# Side-chain swaps in a nanobody against ThiS

Target, the bacterial sulfur carrier protein ThiS: MRIKVNGEEREILSPLSLQEYLDSLGLSERRVVVEYNGEILSKEAWPNTTLKDGDRLEIVHFVGGG

Starting binder, a nanobody (VHH): EVQLQASGGGLVQAGGSLRLSCAASRSGEKLILMGWYRQAPGKQRELVASIDILGDPEYPDSVKGRFAISRDNAENTVYLQMNSLKPEDTAVYYCNTLTMGGRYFWGQGTQVTVSS

The two are predicted to dock like this:
């Protein structure tokens, strides 16, 4: 399947949850905000959100204050 | 393009309280992080508090327990409640936001002065 992440096409070989996808990118332990098909999803929703062909993700990560 | 208007600064005695407000202009972009920073003369600008679009705040140890950040997503406004103020909190306070497009926008500063 193909999804769009931050405006770029990505190929995903098997169905993944949003949680599994973010884990694969090393982002699940970082402070991030994820917009899934136009909606901001909290971390509690990530494991139960299955990525589908044509989905759009916007991922913005930021460093907290020091 | 996001314009930010900060207000609520002033002069207060040590131990007192102030509440800062910062209103962002309407835009087509979601404001994913809103924050307050401060800069005292001769010092670098430092984070005071931030709060993301889900309402999760972050504070450095220097203000933890004394300051509380909150936001009103419908009004695109962020607030900073500052309690138990100390002279070392004296600074110009700036608000900012990070948009979904990955860009930061900054407001004008508001002076906070805490007298001993």
């Amino acid at each position: 399947m193909r999804i769009k992440v931050n405006g770029e096409e990505r190929e995903i070989l098997s169905p993944l949850s949003l949680q599994e996808y973010l884990d694969s990118l090393g982002l699940s332990e970082r402070r991030v905000v994820v917009e899934y098909n136009g909606e901001i999803l909290s971390k509690e929703a990530w494991p139960n959100t299955t990525l589908k062909d044509g989905d759009r993700l916007e991922i913005v990560h930021f460093v907290g204050g020091g | 393009e996001v314009q930010l208007q900060a207000s609520g600064g002033g002069l207060v005695q040590a131990g007192g309280s102030l509440r800062l407000s910062c209103a962002a202009s309407r835009s087509g972009e979601k404001l994913i992080l809103m924050g307050w920073y401060r800069q005292a003369p001769g010092k670098q600008r430092e984070l005071v508090a931030s709060i993301d679009i889900l309402g999760d705040p972050e504070y450095p140890d220097s203000v933890k327990g004394r300051f509380a950040i909150s936001r009103d997503n419908a009004e695109n406004t962020v607030y900073l409640q500052m309690n138990s103020l100390k002279p070392e909190d004296t600074a110009v306070y700036y608000c900012n936001t990070l948009t979904m497009g990955g860009r930061y926008f900054w407001g004008q500063g508001t002076q906070v002065t805490v007298s001993s």

The site on ThiS spans strand residues R31 to E35, E58 to V60 and F62, the G38 to L41 loop, helical K43 and W46, and the G64 to G66 tail. Numbering runs sequentially along each chain and follows no antibody scheme.

All structures and binding outcomes here are computer predictions, not measurements. Each variant is built from, and compared with, the best design so far, called the template.

## E58->W

For the binder's E58->W variant, in which direction, if any, does binding change?

Prediction: Upward; binding improves, and this becomes the template.

In CDR2, the glutamate forms a salt bridge with target R31, rests against G64 and hydrogen-bonds to the G65 backbone. Tryptophan only grazes R31 and G64. Binder S50 gains a hydrogen bond to target R31, while binder D52 and K30 lose their links to target R31 and G38, respectively. These contacts do not readily explain the gain.

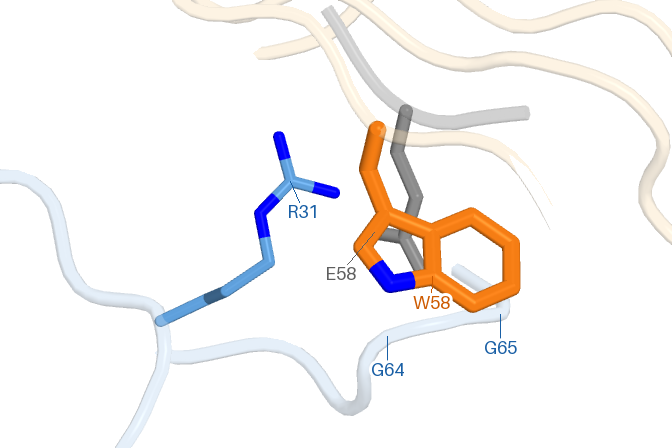
E58->W beside target R31, G64 and G65, with the old side chain gray, the new one orange and target residues blue. The close-ups each come from a single predicted structure, whose polar contacts are dashed; the text follows the consensus of the predictions, so the two can differ.

## L33->I, L54->Y and L98->R

Does this variant bind ThiS more tightly than the template does?

Prediction: Yes, more tightly. All three swaps carry forward.

In CDR2, L54 touches only target I40 and S42. Tyrosine also reaches V33, K43 and W46 and hydrogen-bonds to the V34 and L41 backbones. Binder I33 in CDR1 stays against target F62, while R98 in CDR3 gives up most of leucine's contact with target V60 and F62. Binder K30 and D52 recover their lost links, and S50 bonds to the target G65 backbone. Tyrosine's ring and hydroxyl plausibly help, though the swaps are not separated here.

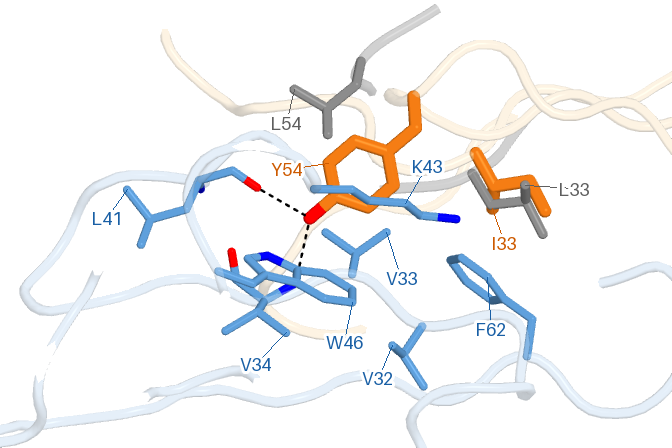
L54->Y and L33->I with target V33, V34, L41, K43, W46 and F62.

## K30->R, I33->M and Y54->F

With these swaps, is binding tightened or loosened?

Prediction: Loosened, by the look of it. The template stands.

In CDR1, arginine reproduces lysine's contacts with target E35, G38 and I40, and methionine touches target R31 as well as F62. Binder F54, lacking a hydroxyl, loses both backbone hydrogen bonds and meets only target I40, L41 and S42. Binder D56 also loses a salt bridge to target K43. The lost contacts suggest position 54, without isolating it.

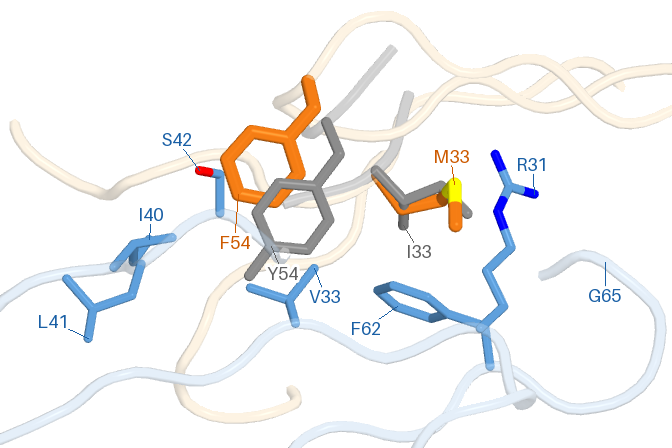
Y54->F and I33->M with target R31, I40, L41, S42 and F62.

## D52->F, Y54->R and D56->N

Does this variant show enhanced affinity over the template?

Prediction: No, greatly diminished. The swaps are dropped.

In the template's CDR2, D52 pairs with target R31 and D56 with target K43. The variant removes both negative charges and puts a positive one in place of Y54, which probably suits this basic patch poorly. It cannot be placed reliably on ThiS, so its contacts are unknown.

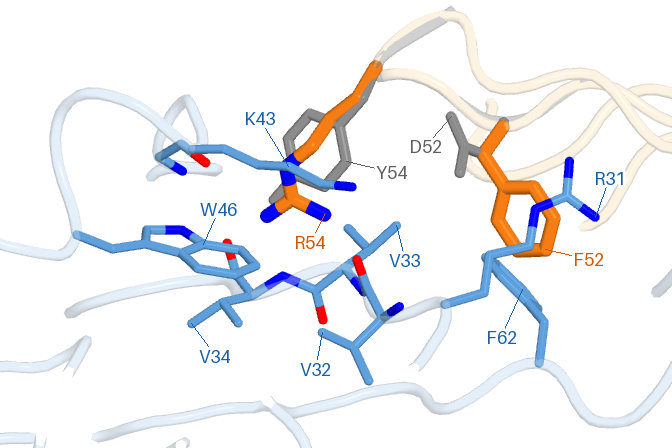
Y54->R and D52->F laid onto the template's pose, with target R31, V33, V34, K43 and W46.

## K30->Y, D56->E and Y104->E

What happens to binding in this variant?

Prediction: It likely goes up, making this the new template.

Binder Y30 keeps contact with target I40 but gives up lysine's salt bridge to E35 and hydrogen bond to G38. Binder E56 retains a backbone hydrogen bond with target R31 but loses the K43 pairing. In CDR3, Y104 brushes target G66, whereas E104 has no lasting contact. Meanwhile, binder R98 settles against target F62 and bonds to the G66 backbone, which may offset the losses. No single swap can take the credit.

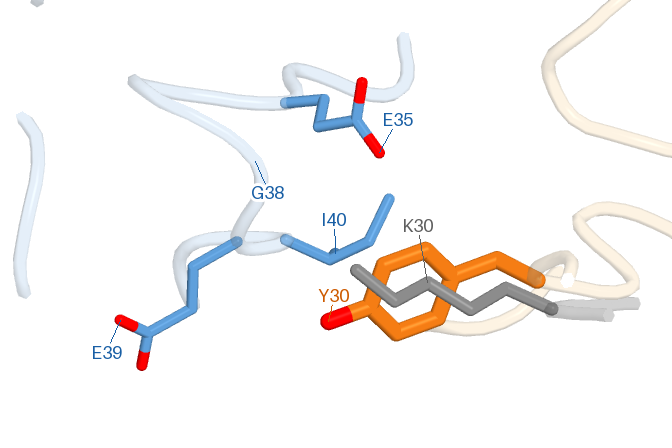
K30->Y with target E35, G38, E39 and I40.

## Y30->F, I33->R and M100->F

Claim: this variant is a better binder than the template. Agree or disagree?

Prediction: Disagree; it binds far worse and is set aside.

In the template, Y30 lies against target I40, I33 against target F62, and M100 of CDR3 across target E35, E58 and V60. The variant yields no trustworthy arrangement. A charge beside F62, or a rigid ring replacing flexible methionine, could be responsible.

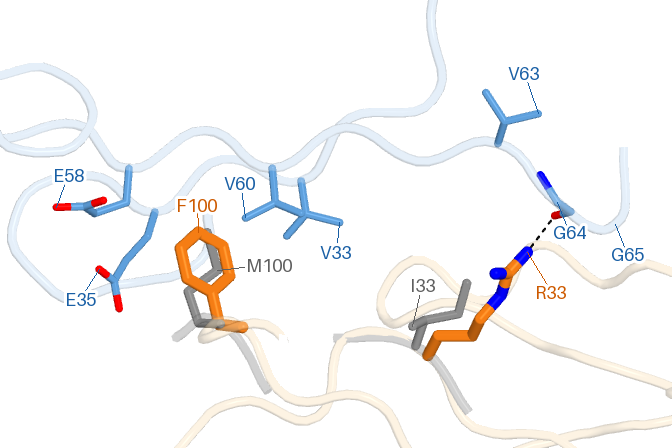
M100->F and I33->R with target V33, E35, E58, V60 and V63 to G65.

## Y54->L

For the Y54->L variant, which way, if at all, does binding move?

Prediction: Downward; binding deteriorates, so Y54 stays.

Restoring leucine leaves this position touching only target S42, with both backbone hydrogen bonds gone. Binder D52 also packs less against target R31, and a new bond from binder Y30 to the target G38 backbone does not compensate. This lone swap supports tyrosine's part in the earlier gain.

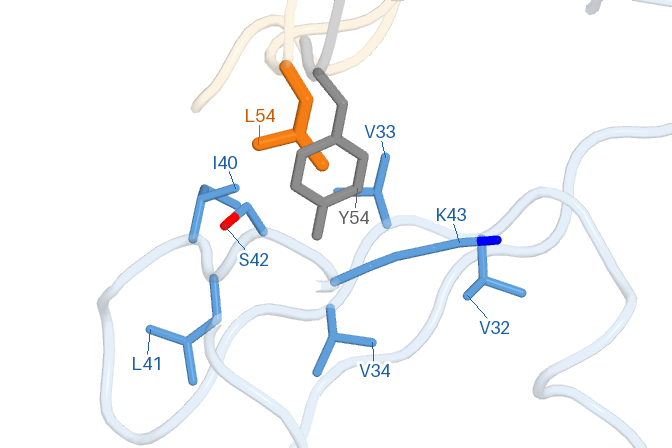
Y54->L with target V33, V34 and I40 to K43.

## Y54->F

Does the Y54->F variant hold the target more tightly than the template does?

Prediction: No, far less tightly. Tyrosine is retained.

Only the hydroxyl is removed, yet no dependable bound structure emerges. Its hydrogen bonds to the target V34 and L41 backbones probably help seat the ring. Leucine also lacks the hydroxyl but costs less, a difference the contacts leave unexplained.

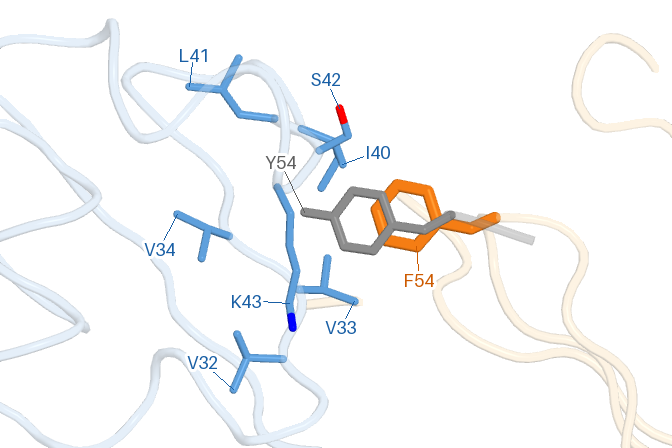
Y54->F with target V32 to V34 and I40 to K43.

## I51->Q and W58->L

Do these two CDR2 swaps tighten or loosen binding?

Prediction: They appear to loosen it greatly. Neither is kept.

Binder position 51 only skims target R31 with either side chain. W58 lies along target G64 and G65, whereas leucine touches G66 instead. Binder L47, S50 and R98 all lose contacts with the tail too. A broad ring may hold these flexible glycines in place, though glutamine could share the blame.

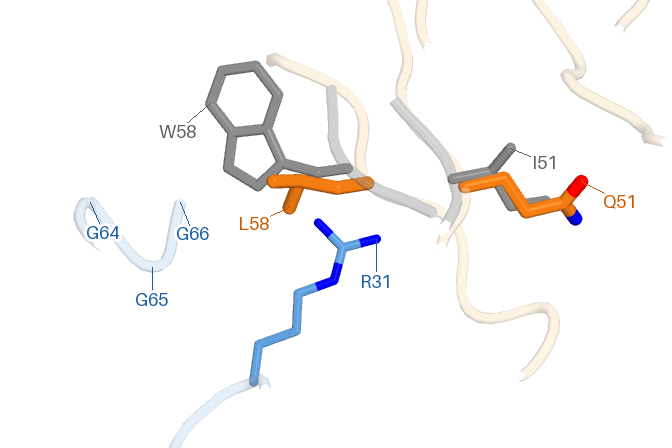
W58->L and I51->Q with target R31 and G64 to G66.

## S50->D and Y54->F

Is this variant's affinity enhanced over the template's?

Prediction: No, sharply diminished. The template is unchanged.

In CDR2, aspartate trades serine's hydrogen bond to target G65 for one to G66, touches G65 and forms a salt bridge with R31. Binder D52 loses its packing against that arginine. Binder F54 again meets only target I40, L41 and S42, without hydrogen bonds. Since Y54->F alone is very costly, S50->D evidently fails to rescue it, but its own effect is unclear.

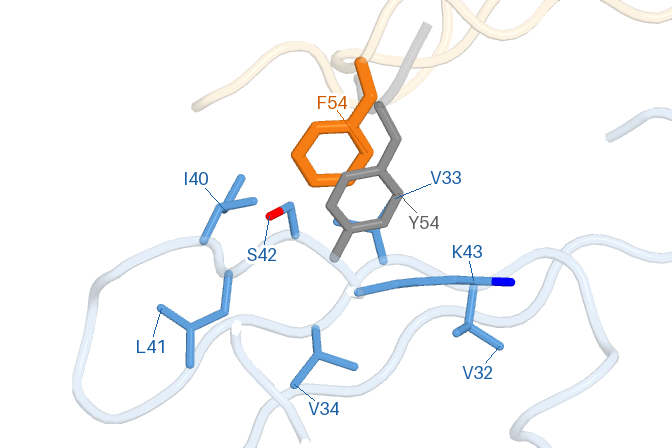
Y54->F with target V33, V34, I40, L41 and S42.

## Y30->T, D52->Y and R98->K

What becomes of binding with these swaps?

Prediction: It likely drops steeply, and none carries forward.

All three CDRs change. In the template, Y30 touches target I40, D52 pairs with target R31, and R98 engages target F62 and G66. No reliable placement is found for the variant. Replacing a small acid beside R31 with a bulky ring is one plausible cause among several.

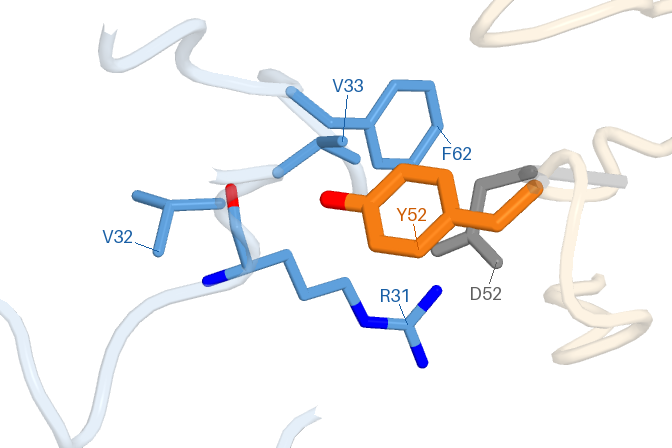
D52->Y with target R31, V32, V33 and F62.

## E56->D

Claim: the E56->D variant binds better than the template. Agree or disagree?

Prediction: Disagree; it's about equal, and E56 remains.

Both acids make the backbone hydrogen bond with target R31, and aspartate adds a salt bridge to K43. That pairing seems to be worth little, perhaps because water competes for the charges.

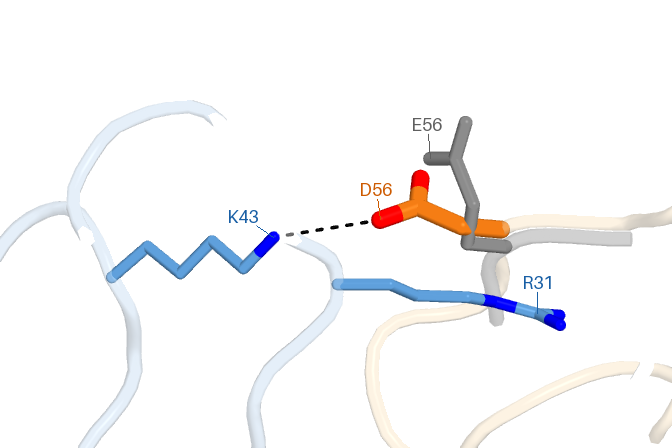
E56->D with target R31 and K43.

## I33->V, S50->W and I51->M

In which direction, if any, does binding shift for this variant?

Prediction: Downward; binding deteriorates severely. The swaps are discarded.

Binder V33 still touches target F62, and M51 loses a marginal contact with target R31. Binder W50 leans on target R31 and F62 but forfeits serine's bond to G65. Binder P57 gains a backbone bond with target R31, yet binder L47 and R98 lose their links to the tail. Bulk at position 50 may displace the tail, though that swap is not tested alone.

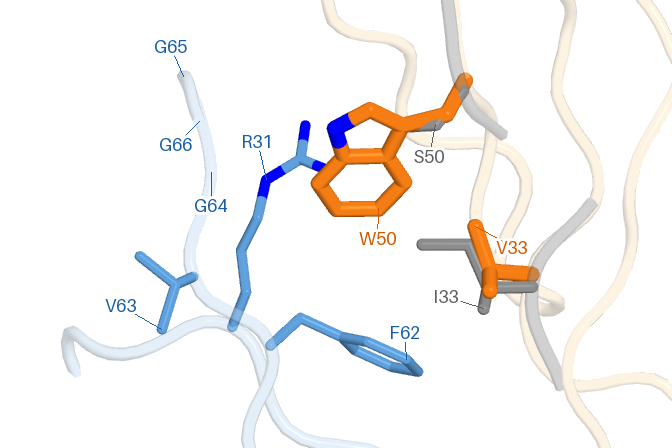
S50->W and I33->V with target R31 and F62 to G66.

## S50->T

Does the S50->T variant bind more tightly than the template?

Prediction: No, about as tightly. Serine stays.

Threonine preserves the hydrogen bond to the target G65 backbone, adds packing there and bonds to R31, while binder R98 loses its bond to target G66. The changes may cancel, and either small hydroxyl side chain seems acceptable.

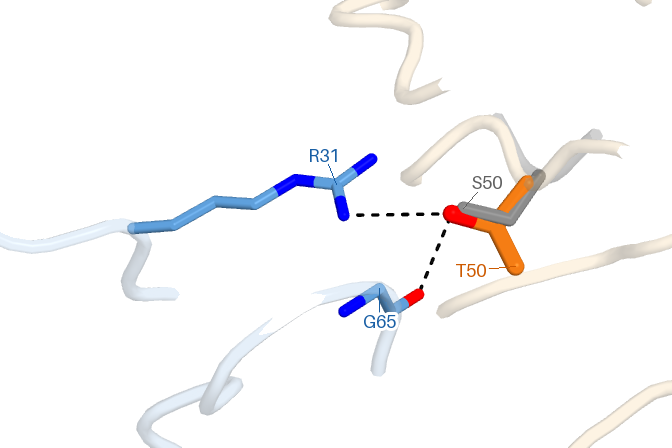
S50->T with target R31 and G65.

## I33->K, I53->V and E56->W

With this trio, is binding to ThiS tightened or loosened?

Prediction: Greatly loosened, it seems. The template holds.

In the template, I33 meets target F62, I53 of CDR2 covers target V33 and I40, and E56 has a backbone bond with target R31. The variant's position is too uncertain to assign contacts. Adding a charge and trimming a side chain on this hydrophobic surface could hurt, as could tryptophan's bulk.

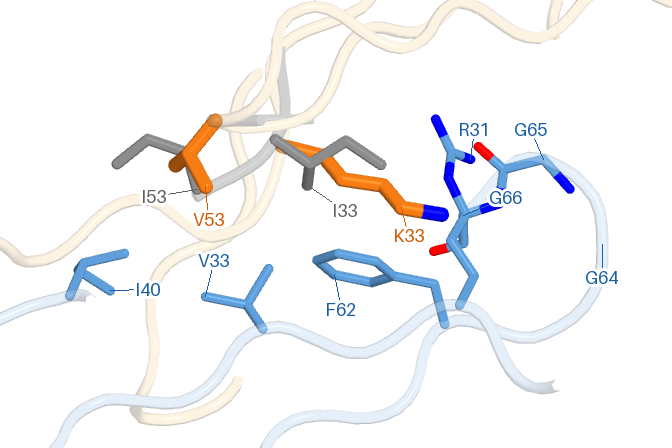
I53->V and I33->K laid onto the template's pose, with target R31, V33, I40 and F62.

## I51->V and G101->S

Does this variant show enhanced affinity over the template?

Prediction: Yes, enhanced. Both swaps are adopted.

Like isoleucine, binder V51 hardly reaches target R31, and position 101 in CDR3 has no persistent contact before or after. Binder Y30 gains a hydrogen bond to the target I40 backbone, while Y54 loses its bond to target L41 and its contact with S42. The contacts do not explain the gain; an indirect effect on loop shape is possible.

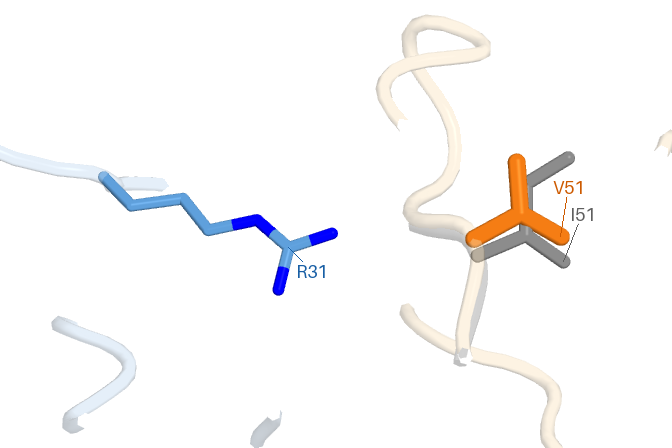
I51->V with target R31.

## The resulting design

The best design overall: EVQLQASGGGLVQAGGSLRLSCAASRSGEYLIIMGWYRQAPGKQRELVASVDIYGEPWYPDSVKGRFAISRDNAENTVYLQMNSLKPEDTAVYYCNTRTMSGREFWGQGTQVTVSS

It carries K30->Y, L33->I, I51->V, L54->Y, D56->E, E58->W, L98->R, G101->S and Y104->E. It is predicted to bind far better than the starting nanobody, and its interface is modelled with confidence.

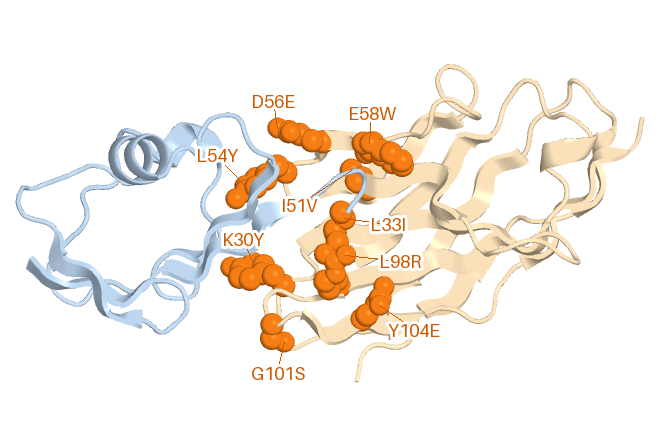
The whole final complex, with the target pale blue, the binder pale orange and side chains that differ from the start as orange spheres.

## What ThiS wants from a binder

The predictions most clearly favor tyrosine at binder position 54, with its ring against target V33, I40 and K43 and a hydrogen bond to the V34 backbone. Leucine and phenylalanine both fall short. Nearby, the favored designs keep hydrophobic I32, I33, I53 and M100 over target V33, I40, V60 and F62, with binder Y30 along the target's E39 and I40.

For the target's glycine tail, the predictions favor a broad ring at binder position 58, supported by framework L47, serine or threonine at 50, and R98. They also keep binder D52 opposite target R31, while either acid serves at 56.

Above all, they argue against removing the Y54 hydroxyl. Positive charge at binder position 33, large rings at 50, 52, 56 or 100, and leucine at 58 also look risky, although each appears only alongside other swaps. An extra salt bridge or hydrogen bond does not by itself ensure better predicted binding.